An isoleucine sits in a loop just short of the C-terminus of the target, a MoaD/ThiS family protein from Pseudomonadota, and several side chains of the starting nanobody gather around it.

Target sequence: MVSVTFISTFRPALGGADALEIEAKTLRELMRKLVKKYPRLQKHIDEGIALAVDGEIYRDNWDVEIPDGSEVYLMPRIQGG

Starting nanobody: QVQLAETGGGLVQPGGARTLSCAASESISSFYILGWYRQAPGKPRELVAEILNNYRANYGDSLKGRFTISRDNAANTVNLQMNNLAPEDTALYYCNAIRFAKGGRYTYWGQGTQVTVSS

Predicted complex (target, then binder):
């Protein structure tokens, strides 16, 4: 079970939700399940997102395994920095 | 310890304007997200505005167009310009900063500055 939290900019795509619990073994599986539940997230993903798994930021490596009980935070990707 | 200090609160007339400023004890460029939240008595804390390291800003519902967030890296502050204030804007306003590092997501809050719009 993974705890997923979102930057406030994504809240409209989530119908006002700001957190959820979801089963996923990889970031790729997590993103697939999130888009299935919240199709409007696809626009944010297409514009560029970053995911922080327990504070470690991933931008392109979606096959990273997510430890059970991890916190994942979704946010827009930014250049440099 | 990261410290955030808000200034600019006080009493303001309806229709008035006010700028809040938040100074950080370290470079604001070290934070991925900077923002302003507010909490009125008996209500949950709500987003007012947030600004990313790339200057992308987002605003709470119905606040867009009246409030503007900006960052000033030279002054090391994040500012909130509030225009056309109304009694419903009366709240304690908090500066917020978020950093990602080994060990997790680190969230920092100021003590808040009160804005009171007289009726």
């Amino acid at each position: 079970m993974v705890s997923v939290t979102f930057i406030s900019t994504f809240r409209p795509a989530l119908g006002g939700a700001d957190a959820l619990e979801i089963e996923a073994k990889t970031l790729r599986e997590l993103m697939r399940k999130l888009v299935k539940k919240y199709p409007r997230l696809q626009k944010h993903i297409d514009e560029g997102i970053a995911l922080a798994v327990d504070g470690e930021i991933y931008r392109d490596n979606w096959d990273v395994e997510i430890p059970d009980g991890s916190e994942v935070y979704l946010m827009p990707r930014i250049q440099g920095g | 310890q990261v410290q955030l200090a808000e200034t600019g609160g006080g009493l303001v007339q309806p229709g008035g304007a006010r700028t809040l400023s938040c100074a950080a004890s370290e470079s604001i460029s070290s934070f991925y997200i900077l923002g302003w939240y507010r909490q009125a008595p008996g209500k949950p804390r709500e987003l007012v505005a947030e600004i990313l390291n790339n200057y992308r800003a987002n605003y709470g519902d119905s606040l867009k167009g009246r409030f503007t967030i900006s960052r000033d890296n030279a002054a090391n502050t994040v500012n909130l310009q509030m225009n056309n204030l109304a009694p419903e804007d009366t709240a304690l306003y908090y500066c917020n900063a978020i950093r990602f590092a080994k060990g997790g997501r680190y969230t920092y809050w100021g003590q808040g500055t009160q804005v009171t719009v007289s009726s």

Residues are numbered sequentially along each chain, not by an antibody scheme. The isoleucine is the target's I78, and the site extends across strands bearing I57, Y73 and M75 to a helix bearing S8 and T9. All structures and outcomes here are computed, and experiments might disagree. Each variant is built on the baseline, the best design so far, and compared with it.

## F100W in CDR3

The binder's F100 rests against the target's A52, I57, Y73 and M75. Tryptophan here is predicted to impair binding, and the model cannot place the variant reliably. The larger ring may not fit this hydrophobic patch.

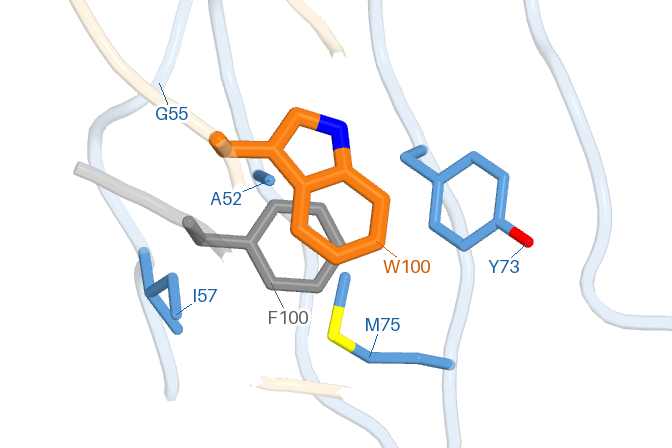
F100W near the target's A52, I57, Y73 and M75, with the old side chain gray, the new one orange and target residues blue. In every panel, a dashed line is a polar contact in that particular model; only those that persist from model to model count as bonds in the text.

## A101L in CDR3

The binder's A101 only grazes the target's D54 and G55. Leucine leaves predicted binding about the same and is not kept. It remains just as peripheral, although the binder's Y37 gains a hydrogen bond to the target's S8.

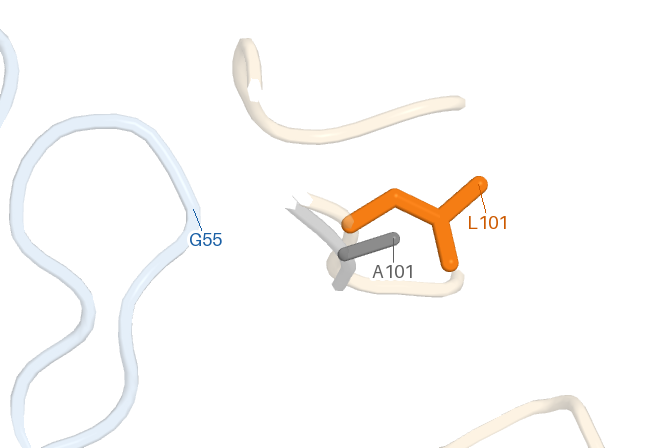
A101L beside the target's G55.

## I33S in CDR1

The binder's I33 lies against the target's I7 and Y73. With serine, the variant comes out behind in the prediction. Its placement is uncertain, but a small polar group probably cannot replace isoleucine's hydrophobic bulk.

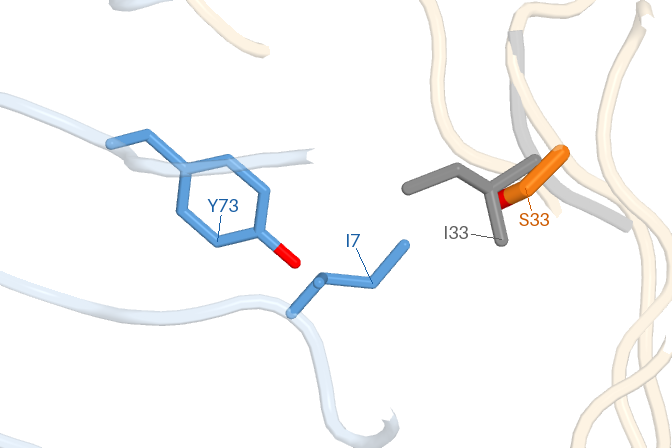
I33S laid onto the earlier design's pose, with the target's I7 and Y73.

## R105K in CDR3

The binder's R105 forms a salt bridge with the target's E71 and leans on Y73. Lysine brings a predicted loss and no dependable binding geometry. Positive charge alone is apparently not enough here.

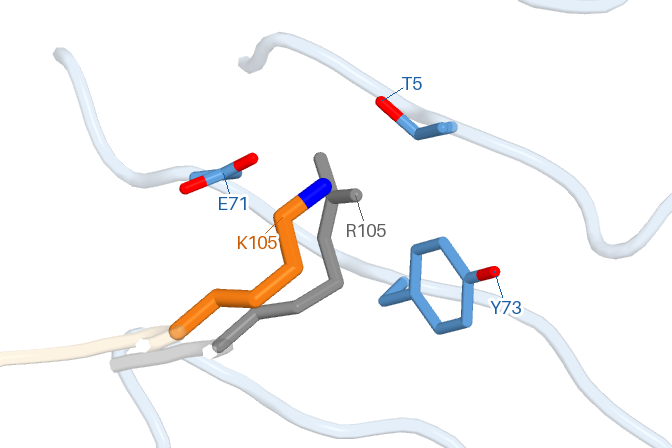
R105K near the target's T5, E71 and Y73.

## Y32F with N53S

The binder's Y32 touches the target's M75 and I78 and hydrogen-bonds to the backbone of P76 and I78, while the binder's N53 also meets I78. The double variant is predicted to bind worse, and its position on the target is unresolved. Either the missing tyrosine hydroxyl or the shorter side chain at 53 could be responsible.

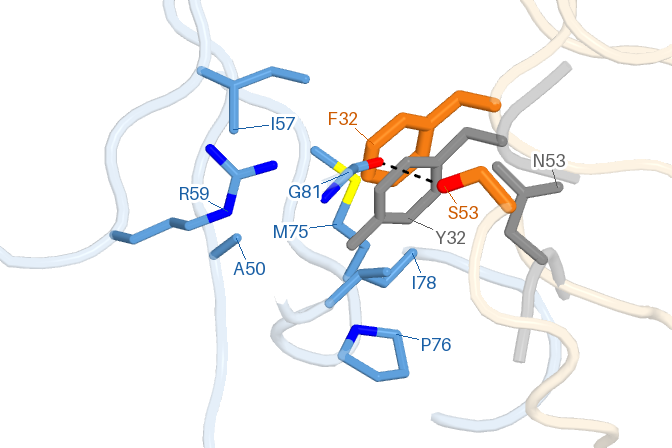
Y32F and N53S around the target's M75, P76 and I78.

## L52W in CDR2

The binder's L52 sits against the target's P76 and I78. Tryptophan is predicted to bind more weakly. No trustworthy arrangement emerges, so crowding by the bulky ring is only a plausible explanation.

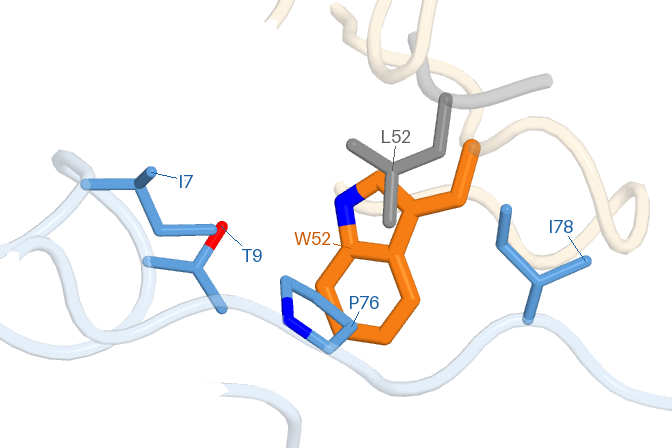
L52W near the target's P76 and I78.

## R105Y in CDR3

Tyrosine replaces the binder arginine that pairs with the target's E71 and touches Y73. The result is a predicted loss, with no settled docking. A rigid ring may be a poor fit for this position.

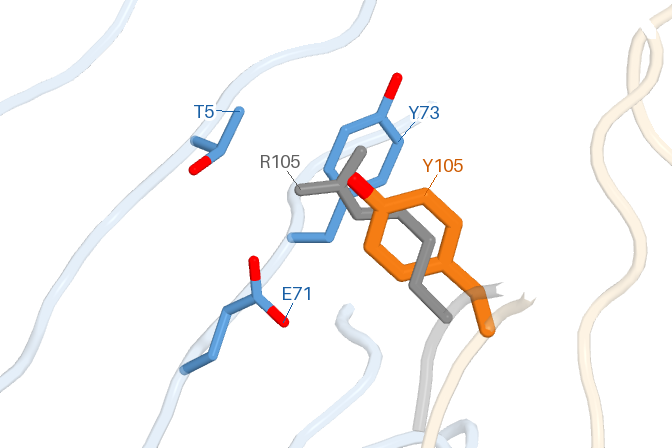
R105Y laid onto the earlier design's pose, with the target's T5, E71 and Y73.

## N58F in CDR2

The binder's N58 contacts the target's T9. Phenylalanine comes out ahead in the prediction, and N58F enters the baseline. The ring keeps T9 and reaches P76, probably burying more nonpolar surface. The binder's Y37 also bonds to the target's S8, though that contact came with A101L without a predicted gain.

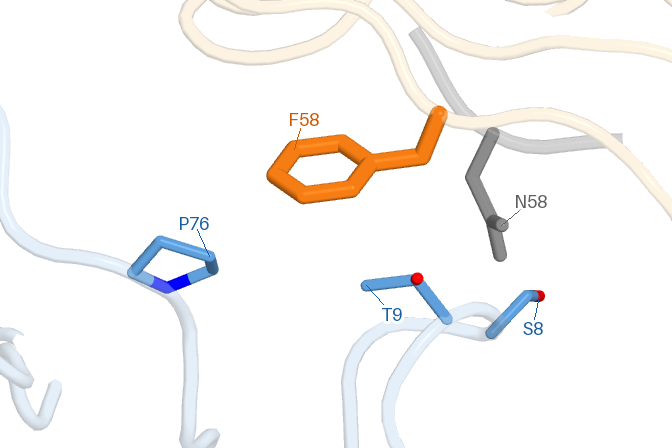
N58F with the target's S8, T9 and P76.

## N53L in CDR2

In this baseline, the binder's N53 only brushes the target's I78. Leucine is predicted to improve binding and is carried forward. It settles against I78, whose hydrocarbon side chain likely suits leucine better than a polar amide.

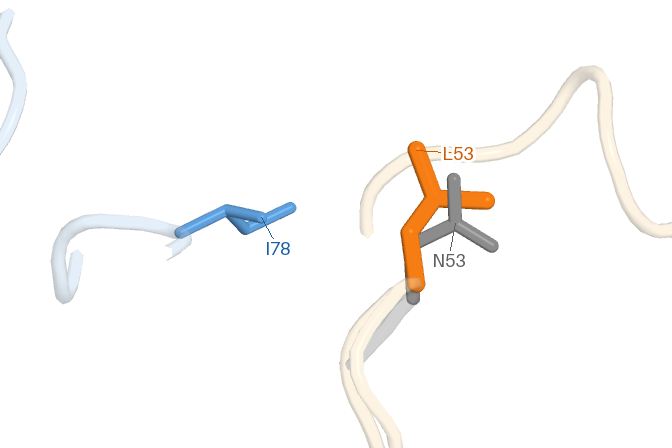
N53L beside the target's I78.

## Y32F in CDR1

The binder's Y32 now touches the target's I57, M75 and I78 and still bonds to the backbone of P76 and I78. Phenylalanine alone is predicted to bind worse. The ring keeps its packing but loses the hydrogen bonds, which points to the hydroxyl's value. A new bond from the binder's N54 to the I78 backbone does not appear to compensate.

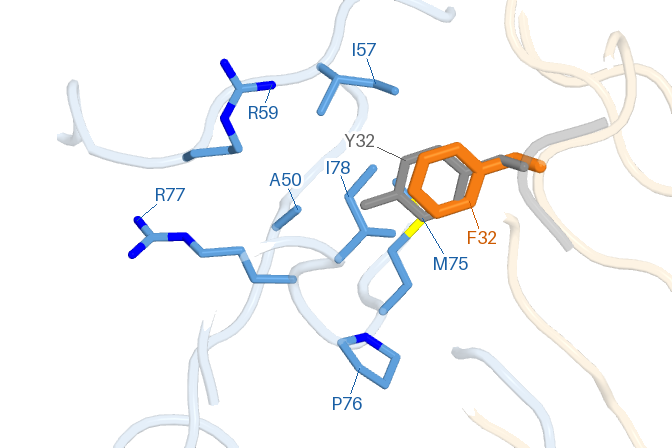
Y32F among the target's I57, M75, P76 and I78.

## Y32Q in CDR1

Glutamine replaces the same binder tyrosine, with its ring contacts and backbone bonds. This variant falls behind in the prediction. Q32 touches the target's I57 and I78 but loses M75 and the hydrogen bonds, suggesting that a flexible polar group cannot stand in for a hydroxyl held on a ring.

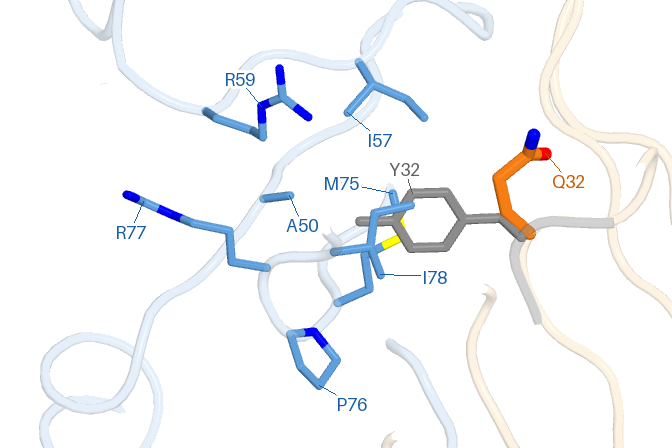
Q32 in place of Y32, near the target's I57, M75, P76 and I78.

## R105N in CDR3

In the current baseline, the binder's R105 hydrogen-bonds to the target's T5 and touches Y73. Asparagine gives a predicted gain and joins the baseline. N105 bonds to the target backbone at A52, G55 and E71, so a short amide seems to fit where lysine and tyrosine do not. The binder's G104 loses its backbone bond to the target's D54, while the binder's E50 and I98 gain contact with S8 and Y73, respectively.

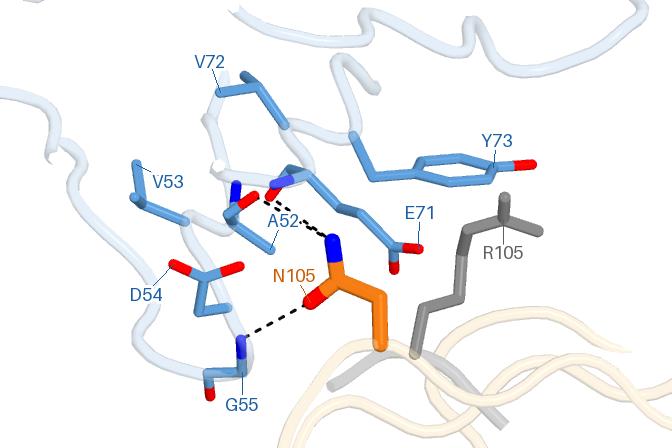
R105N with the target's A52, G55, E71 and Y73.

## L34M in CDR1

The binder's L34 has no lasting contact with the target. Methionine makes no appreciable difference to predicted binding and is not retained. It also stays clear of the interface.

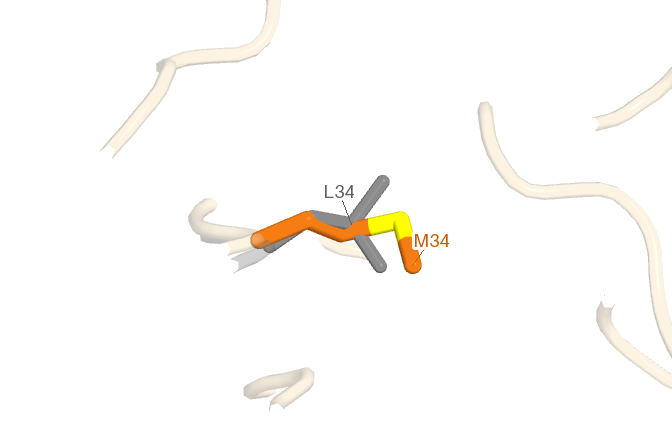
L34M, with no target residue close enough to be drawn.

## G103H in CDR3

The binder's G103 makes only glancing contact with the target's D54. Histidine is predicted to impair binding. It is equally marginal, and the binder's G104 even regains its bond to D54, so the contacts do not explain the outcome. The loop may need glycine's flexibility.

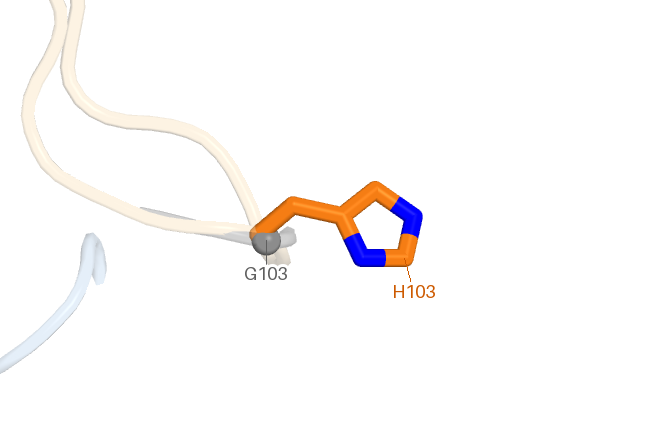
G103H, with no target residue near enough to show.

## Y32E with I98N

The binder's Y32 holds the target's I57, M75, I78 and nearby backbone, while its I98 lies against the target's Y73. Together the substitutions cause a large predicted loss. E32 gives up M75 and the backbone bonds, and N98 leaves Y73. The binder's Y37 and E50 also lose contacts at the target's helix, though F58 gains I7. Both changes put polar groups by hydrophobic surface, and their effects cannot be separated.

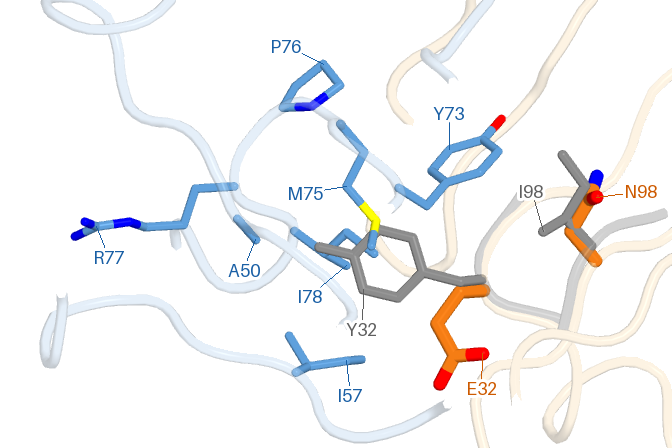
Y32E and I98N near the target's I57, Y73, M75 and I78.

## N105Q in CDR3

The binder's N105 bonds to the target backbone at A52, G55 and E71. Glutamine is predicted to bind far more weakly. Q105 loses those bonds and lies against Y73, probably because its extra methylene carries the amide out of position. The binder's G104 recovers its bond to the target's D54, while L52 loses contact with I78.

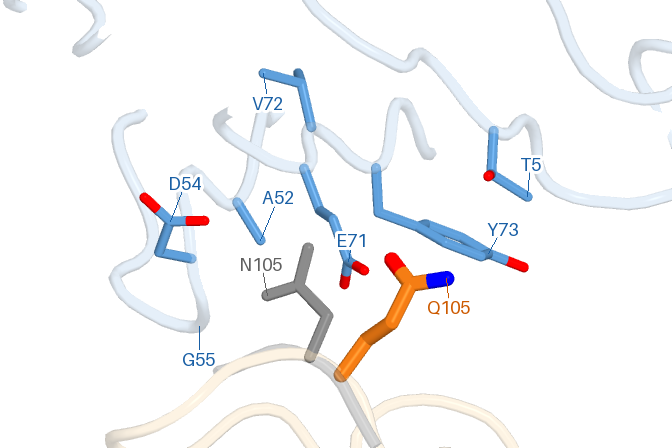
N105Q with the target's A52, G55, E71 and Y73.

## N54D with Y55H

The binder's N54 touches the target's I78, whereas its Y55 makes no persistent contact. The pair is predicted to bind more tightly, and both substitutions are kept. D54 retains I78 and bonds to the backbone of the target's Q79, H55 stays off the target, and the binder's R56 gains a bond to the backbone of R77. These bonds may explain the gain, but neither substitution is tested alone.

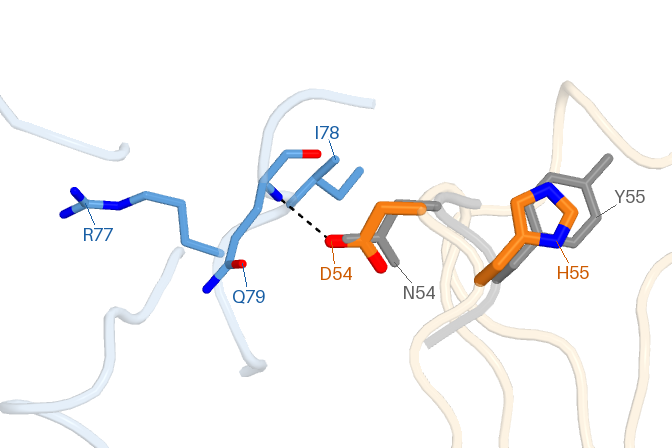
N54D and Y55H beside the target's R77, I78 and Q79.

## What the target asks of a binder

The best design combines N53L, N54D, Y55H, N58F and R105N. It is predicted to bind far better than the start, with a confidently modelled interface.

Final nanobody: QVQLAETGGGLVQPGGARTLSCAASESISSFYILGWYRQAPGKPRELVAEILLDHRAFYGDSLKGRFTISRDNAANTVNLQMNNLAPEDTALYYCNAIRFAKGGNYTYWGQGTQVTVSS

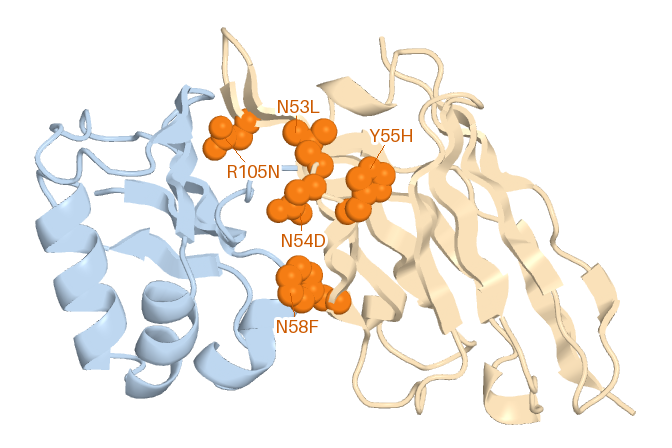
The final complex, with the target pale blue, the binder pale orange and side chains that differ from the start as orange spheres.

The predictions favor hydrophobic side chains of the right size. On the binder, F100 and I33 cover the target's strands around Y73, L52 and F58 meet P76, and L53 meets I78.

They also favor polar groups placed precisely against the target's backbone: tyrosine at binder position 32 for P76 and I78, and asparagine at 105 for A52, G55 and E71. Aspartate at 54, tested only with histidine at 55, adds a bond to Q79.

The predictions argue against tryptophan at binder positions 52 or 100, serine at 33, histidine at 103, the tested replacements for Y32, and lysine, tyrosine or glutamine at 105. The substitutions tried at 34 and 101, which have little or no contact with the target, offer no predicted benefit.